Editing a minibinder against a Gloeobacter IPT/TIG domain protein

The target is an IPT/TIG domain-containing protein from Gloeobacter kilaueensis.

Target sequence: MTMAVTGVAAIITSGNAFAYSVTSCTPPPPEIPLNPGATITVAGSGLSQTAQVVFNAPFPVGGGLAPFQIVNDSKLIITVPQLSGGAYRIFLSNNKPFGQGYATAQCEGYYQVASPPPGP

Starting binder sequence: SSSSSSSWIEEAKEELNFLAIIGKKAVEEEDEEDIKGILNELKSLLKELKKADGDNEKIKKKLIKAYKKLWNLLEKALKKIKKKKQ

This is the structural model for those sequences.
Amino acid sequence: MTMAVTGVAAIITSGNAFAYSVTSCTPPPPEIPLNPGATITVAGSGLSQTAQVVFNAPFPVGGGLAPFQIVNDSKLIITVPQLSGGAYRIFLSNNKPFGQGYATAQCEGYYQVASPPPGP
Amino acid sequence: SSSSSSSWIEEAKEELNFLAIIGKKAVEEEDEEDIKGILNELKSLLKELKKADGDNEKIKKKLIKAYKKLWNLLEKALKKIKKKKQ
């Protein structure tokens, strides 16, 4: 019997206080979809290492990169990008350390992003 | 839960999609080191896909196919970048 434990959120067991993590995202997922340009404030640790923010959709919607501003090591501001309407998980990651996998963190829950209106 | 296969499927889908998004960025930036790193993450994902036992062989095959497509795209990009250096 093989225990098939595959962890995308692999246990990041760092013995130091500078682990890459998210403690909260504000607002938490709202009941109504967010429009592109809305902001989400991330509180956490190690956030000055952030190399990308990804809105990651369940297959097949896809997702994409979001603009972000590092305020300091504990605070980061995400701008909701223009994406196909749908539910997205928000992942943050650093650059890959030498020979190690990407360290990732995430906002809790799924954020709904509004469909862009039909073109003119 | 009663189904042992559903959690690895969700995690694999998320990881593959995540790697596709950051892979596209790495290719556009011609960042050889990031492409190599993403290829290493893809290797780990394939190992986990092959270990996964379960009733969802059709979904497993779909995920392996998507994995191969991304792998080939990244390998082609890496070769192209290396040729520019020559």

Nothing here has been measured: all structures and effects on binding are a model's predictions.

The first mutant carries Glu15Asn and Phe18Trp in the binder's first helix, and its predicted binding is weaker than that of the starting design. Binder Phe18 lies against target Val54, Phe91 and Thr104, a largely nonpolar patch of strand residues. Tryptophan keeps the first two and reaches target Val8, Asn56 and Ser93, while binder Asn15 hydrogen bonds to the backbone of target Val8. The binder also shifts and leaves target Tyr102. The larger ring may fit less well, but the two edits cannot be judged separately.

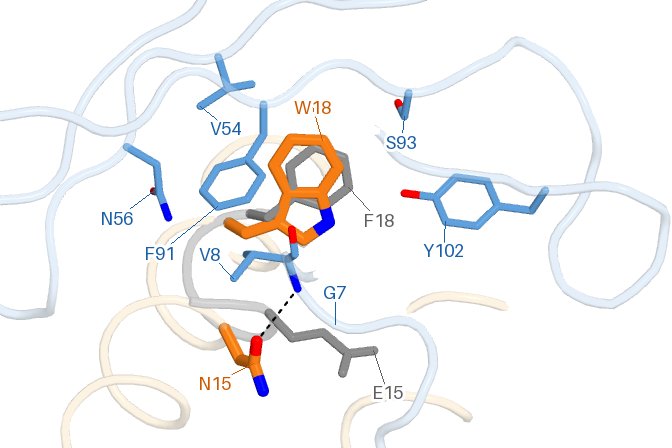
Phe18Trp and Glu15Asn, with old side chains in gray, new ones in orange, and target residues including Val8, Val54 and Phe91 in blue. Dashes in these pictures mark polar contacts in a single prediction; only those that persist from model to model count as bonds in the text.

The starting design remains the parent sequence, the best so far, and adding Trp8Tyr, Glu11Trp and Phe18Met to it is predicted to be strongly deleterious. Binder position 8 makes no lasting contact with either side chain, and Trp11 gains target Val5 and Gly7. Binder Met18 keeps target Val54 and Phe91 but loses Thr104, and the binder again moves off target Tyr102. A flexible methionine may cover this patch less well than a flat ring.

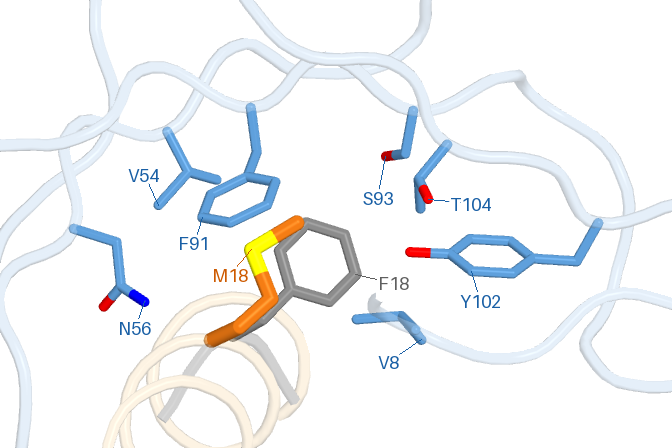
Phe18Met beside target Val54, Phe91 and Thr104.

With Ile21Tyr and Lys25Arg, the mutant is far inferior by the score. In the parent sequence, Ile21 rests on target Val54, Gly63, Gly64 and Leu65, and Lys25, one helical turn along, hydrogen bonds to target Gln52. The mutant cannot be placed reliably, so its contacts are unknown. Glycines let a side chain approach the backbone closely, and tyrosine may be too large for that fit.

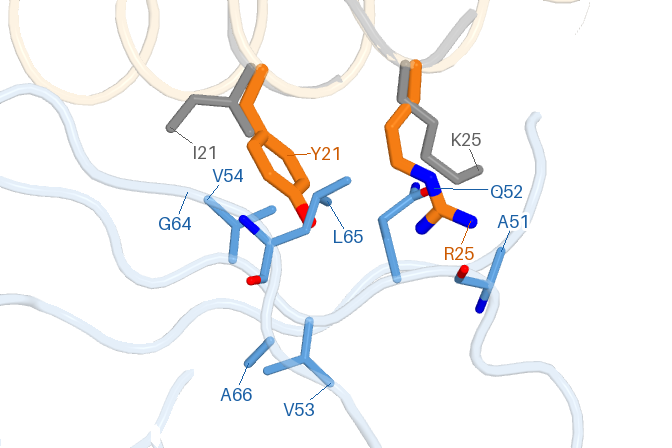
Ile21Tyr and Lys25Arg overlaid on the parent pose, near target Gln52, Val54 and Leu65.

Combining Ser3Leu and Glu15Trp makes predicted binding stronger, and this mutant becomes the parent sequence. Position 3, in the binder's opening loop, has no stable contact before or after. Position 15 exchanges target Val8 for Ile12, a plausible nonpolar partner for an indole ring. The binder shifts so that its second helix brings Ile38 and Glu41 against target Phe98, and Leu45 against target Val8. This added packing may explain the gain. Target Tyr102 is released here too, so its loss alone cannot explain the earlier setbacks.

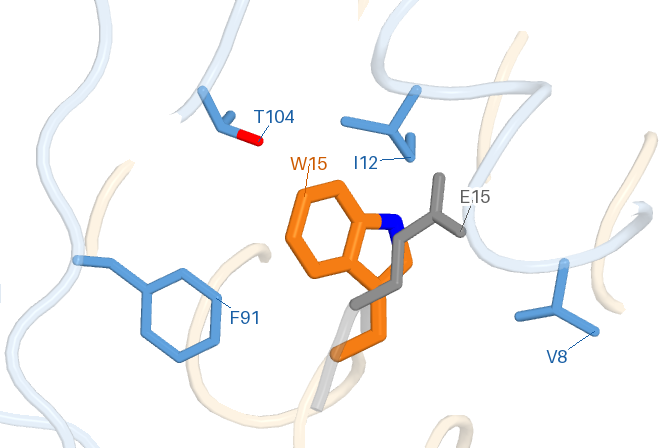
Glu15Trp with target Val8, Ile12, Phe91 and Thr104.

Predicted binding is much weaker after Ile21Thr and Lys62His. Binder position 62, in the third helix, only grazes target Phe59 in either form. Binder Thr21 retains target Val54, Gly64 and Leu65 but loses Gly63, and binder Lys25 stops packing against target Gln52. Threonine is branched like isoleucine, but being smaller and polar it probably fills the site less well.

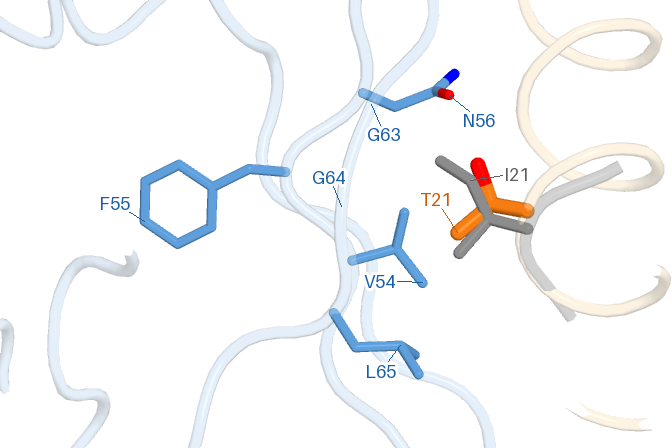
Ile21Thr facing target Val54, Gly63, Gly64 and Leu65.

The pair Glu14Gln and Lys25Thr is predicted to be highly deleterious. Binder Glu14 forms a salt bridge with target Arg89, lies against Phe91 and hydrogen bonds to Tyr110. Glutamine has a similar shape but no charge, and threonine is probably too short to replace the lysine's bond to target Gln52. Either loss could matter, and the model finds no convincing arrangement for the mutant.

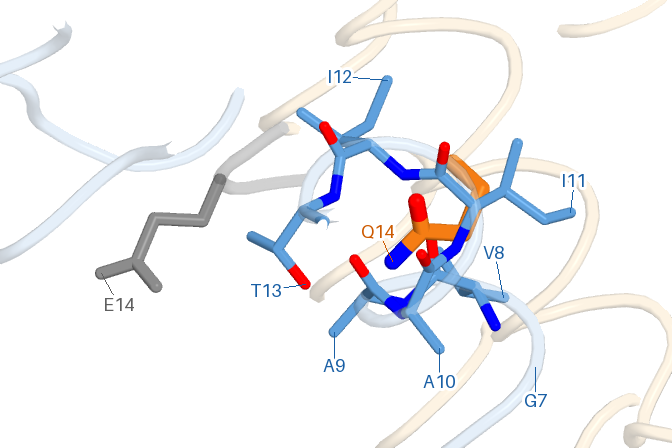
Glu14Gln superimposed on the parent pose, with target Gly7 through Thr13.

The mutant with Trp15Asp and Ala20Met is superior by the score, and both edits are carried forward. Binder Asp15 gives up the tryptophan's contact with target Ile12, whereas Met20 reaches Phe59 in a target loop that alanine did not engage. As the binder resettles, its Asn17 trades a hydrogen bond to the backbone of target Pro58 for bonds to target Asn56 and the Gly62 backbone. Methionine packs well against aromatic rings, and this contact and the new bonds may together outweigh what the tryptophan supplied.

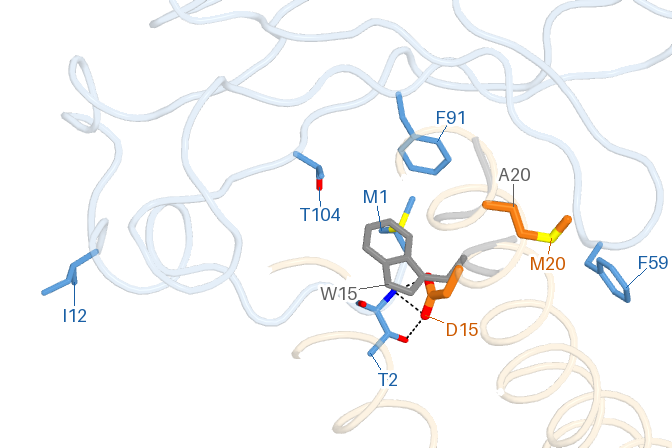
Trp15Asp and Ala20Met, with target residues including Ile12 and Phe59.

Introducing Trp8Gln and Glu11Gln weakens predicted binding. Binder position 8 stays out of the interface, and Gln11 picks up target Gly7. Further along the helix, however, Asn17 no longer packs against target Ala57, and Met20 leaves target Phe59, which meets binder Lys62 and Leu63 instead. These indirect losses may cost more than the new contacts return.

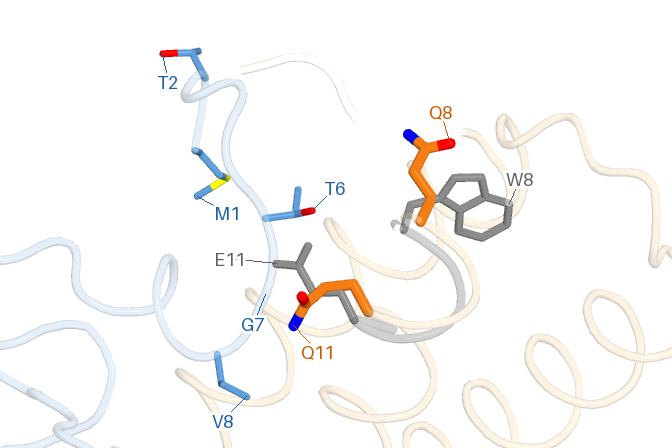
Glu11Gln and Trp8Gln, shown with target Thr6, Gly7 and Val8.

Together, Met20Gly and Ile38Val give far weaker predicted binding. Each shortens a binder side chain that touches a target aromatic ring, Phe59 for Met20 and Phe98 for Ile38. Glycine also tends to destabilize a helix. No dependable complex emerges, so lost packing and a looser helix both remain possible causes.

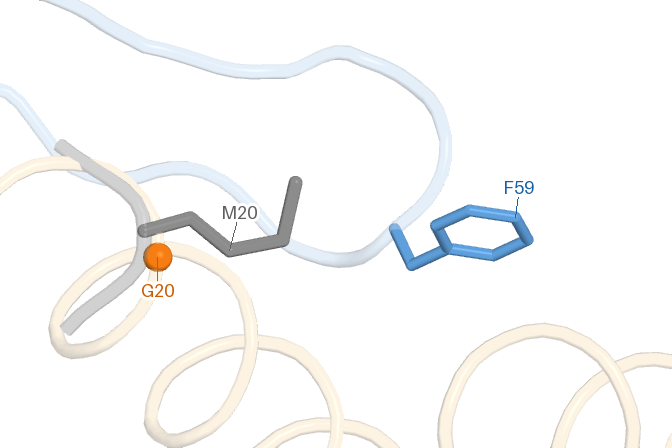
Met20Gly next to target Phe59.

A mutant bearing Glu11Ser and Glu14Lys is greatly inferior by the score. Binder Glu11 has no regular partner, but the edit at position 14 puts a positive charge where glutamate paired with target Arg89. Repulsion is a reasonable inference, although the mutant's position on the target is too uncertain to show it.

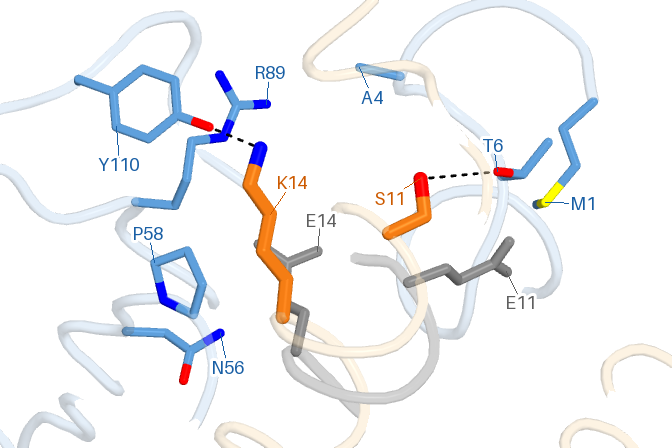
Glu14Lys and Glu11Ser, with target Asn56, Arg89 and Tyr110.

The combination of Glu11Leu, Phe18Trp and Lys25Trp is predicted to be severely deleterious. It enlarges the binder ring that sits on target Val54 and Phe91, and removes the lysine that bonds to target Gln52. Two bulky indoles on one helical face may keep it from seating, but there is no trustworthy structure against which to check this.

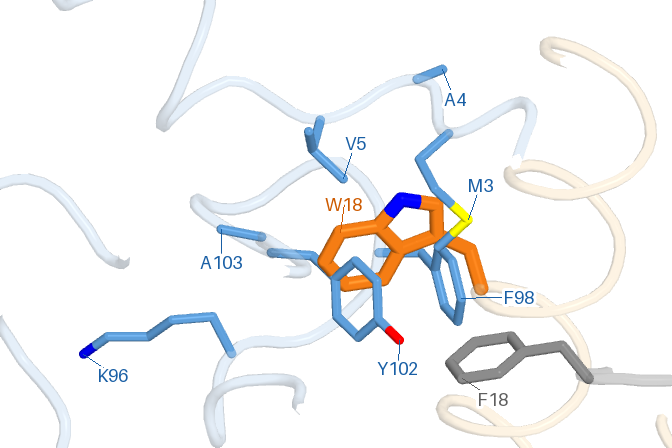
Phe18Trp laid over the parent pose, with target Lys96, Phe98 and Tyr102 among the residues drawn.

With Phe18Leu, Ile21Asn and Lys25Arg, predicted binding is much weaker. Binder Leu18 keeps the partners that phenylalanine had, but Asn21 holds only target Val54, losing the stretch from Gly63 to Leu65. Binder Arg25 hydrogen bonds to the backbone of target Ala51 in place of Gln52 and also leaves Leu65. In the shifted complex, binder Glu14 loses target Phe91 and binder Asn17 loses target Ala57. Reduced nonpolar packing around binder position 21 is a likely contributor, as with threonine.

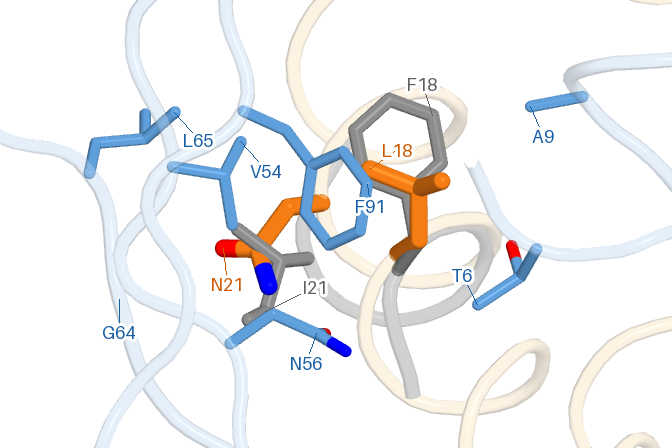
Phe18Leu and Ile21Asn among target Val54, Gly64, Leu65 and Phe91.

By the score, the Lys13Tyr and Ile21Phe mutant is far inferior. In the parent sequence, Lys13 lies along target Pro58 and Phe59 and shares a backbone hydrogen bond with the latter. The mutant has no well-defined binding mode. Phenylalanine keeps binder position 21 nonpolar, which suggests that shape matters there too, though the tyrosine could also be responsible.

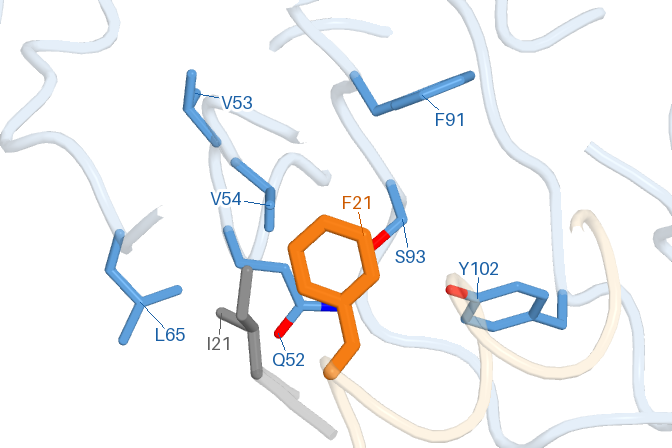
Ile21Phe overlaid on the parent pose, near target Val54, Leu65 and Phe91.

Pairing Ile21His with Glu41Leu is predicted to be strongly deleterious. Histidine brings a polar ring to the site beside target Gly63 and Gly64, while leucine replaces a second-helix residue that touches target Phe98. The new contacts cannot be read with confidence, but the result fits a preference for a compact aliphatic side chain at binder position 21.

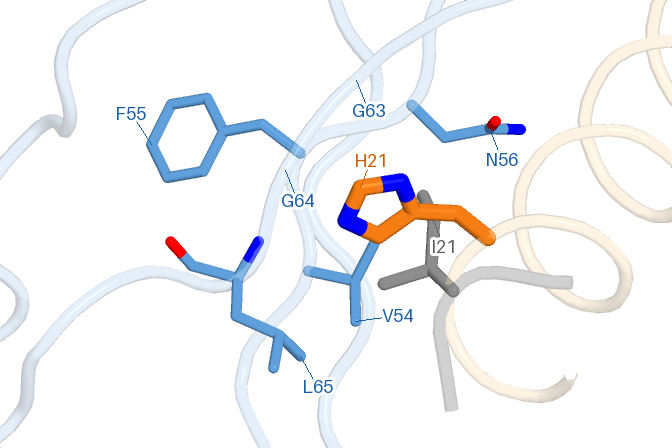
Ile21His with target Val54 and Gly63 through Leu65.

The edits Phe18Pro, Lys25Glu and Gly37Lys leave predicted binding far weaker. Proline removes the ring that covers target Val54 and Phe91 and is likely to distort the binder's first helix. Glutamate cannot donate the lysine's hydrogen bond to target Gln52, while binder Gly37 only brushes target Phe98 to begin with. The model does not settle on a complex, so the blame cannot be divided.

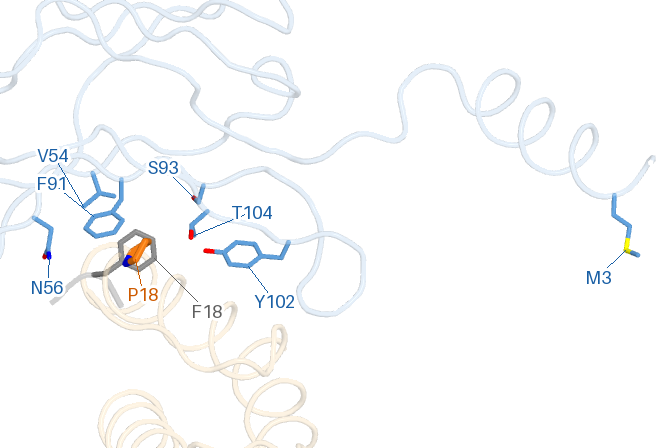
Phe18Pro beside target Val54, Asn56 and Phe91.

The set Ser2Asn, Phe18Tyr and Leu19Tyr is predicted to be beneficial and passes into the parent sequence. Binder position 2 remains outside the interface. Binder Tyr18 preserves the packing against target Val54 and Phe91 and the backbone hydrogen bond to target Asn56, and adds contact with target Val8 and hydrogen bonds to target Ser93 and Tyr102. Binder Tyr19 keeps target Phe98 and also reaches Val8, although binder Ile22 loses Phe98. Tyrosine seems to suit position 18 because its ring covers the nonpolar patch while its hydroxyl meets polar groups at the edge, but no mutant isolates that edit.

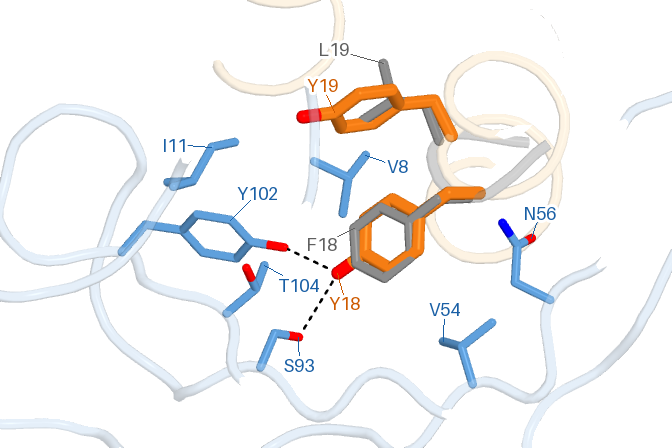
Phe18Tyr and Leu19Tyr, with target Val8, Val54, Ser93 and Tyr102.

On this background, Lys13Met, Glu14Asp and Glu33Ile make predicted binding much weaker. The original binder residues meet target Pro58 and Phe59, target Arg89 and Phe91, and target Pro97, respectively. Aspartate keeps the charge of Glu14 but is one methylene shorter, so it may reach the arginine poorly. With two other edits and no reliable placement of the mutant, that explanation is tentative.

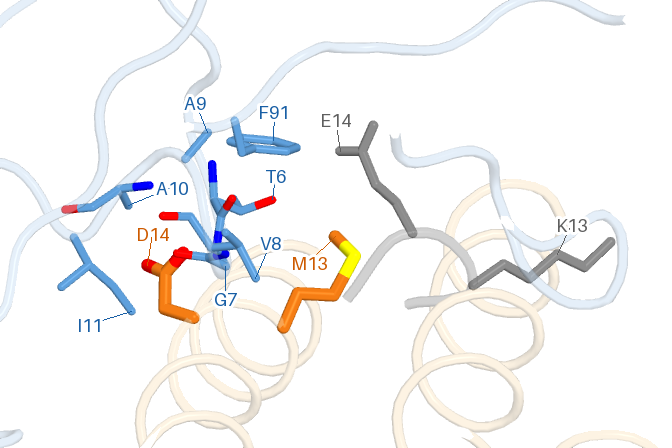
Glu14Asp and Lys13Met superimposed on the parent pose, with target Thr6 through Ile11 and Phe91.

The best design overall differs from the start by Ser2Asn, Ser3Leu, Glu15Asp, Phe18Tyr, Leu19Tyr and Ala20Met. Its predicted binding is far stronger than that of the starting design, and its interface is modelled with confidence.

Final binder sequence: SNLSSSSWIEEAKEDLNYYMIIGKKAVEEEDEEDIKGILNELKSLLKELKKADGDNEKIKKKLIKAYKKLWNLLEKALKKIKKKKQ

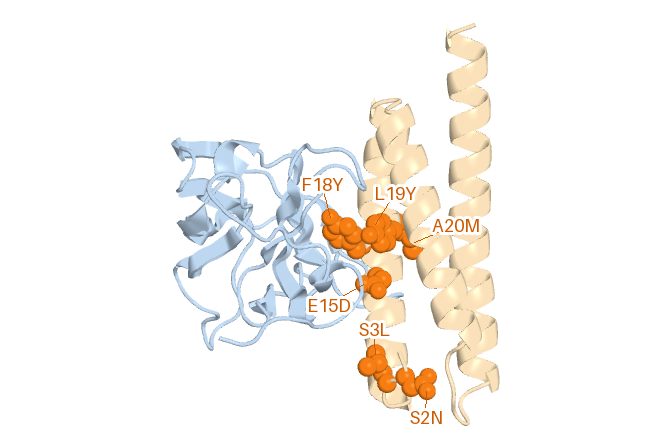
The final complex, with the target in pale blue, the binder in pale orange and the side chains that differ from the start as orange spheres.

The predictions favor a binder whose first helix lies across the target's strands, anchored by positions 14, 17, 18, 21 and 25. They favor glutamate at 14 for target Arg89, and tyrosine at 18 to cover target Val54 and Phe91 while bonding to Ser93 and Tyr102. Isoleucine at 21 fits against target Val54 and Gly63 through Leu65, and lysine at 25 reaches target Gln52. Binder Asn17, never edited, supplies hydrogen bonds to target Asn56 and the nearby backbone.

Around this core, the favored designs engage the target's loops, with binder Lys13 and Met20 on target Phe59, and binder Tyr19, Ile38 and Glu41 on target Phe98. Binder position 15 appears more tolerant, and its final aspartate bonds to the backbone of target Val8. Because the edits always come in groups, the cautions are inferences: the predictions argue against neutralizing, reversing or shortening Glu14, placing tryptophan or a nonaromatic residue at 18, putting a ring or a polar group at 21, replacing Lys25, and introducing glycine or proline into the binding helix.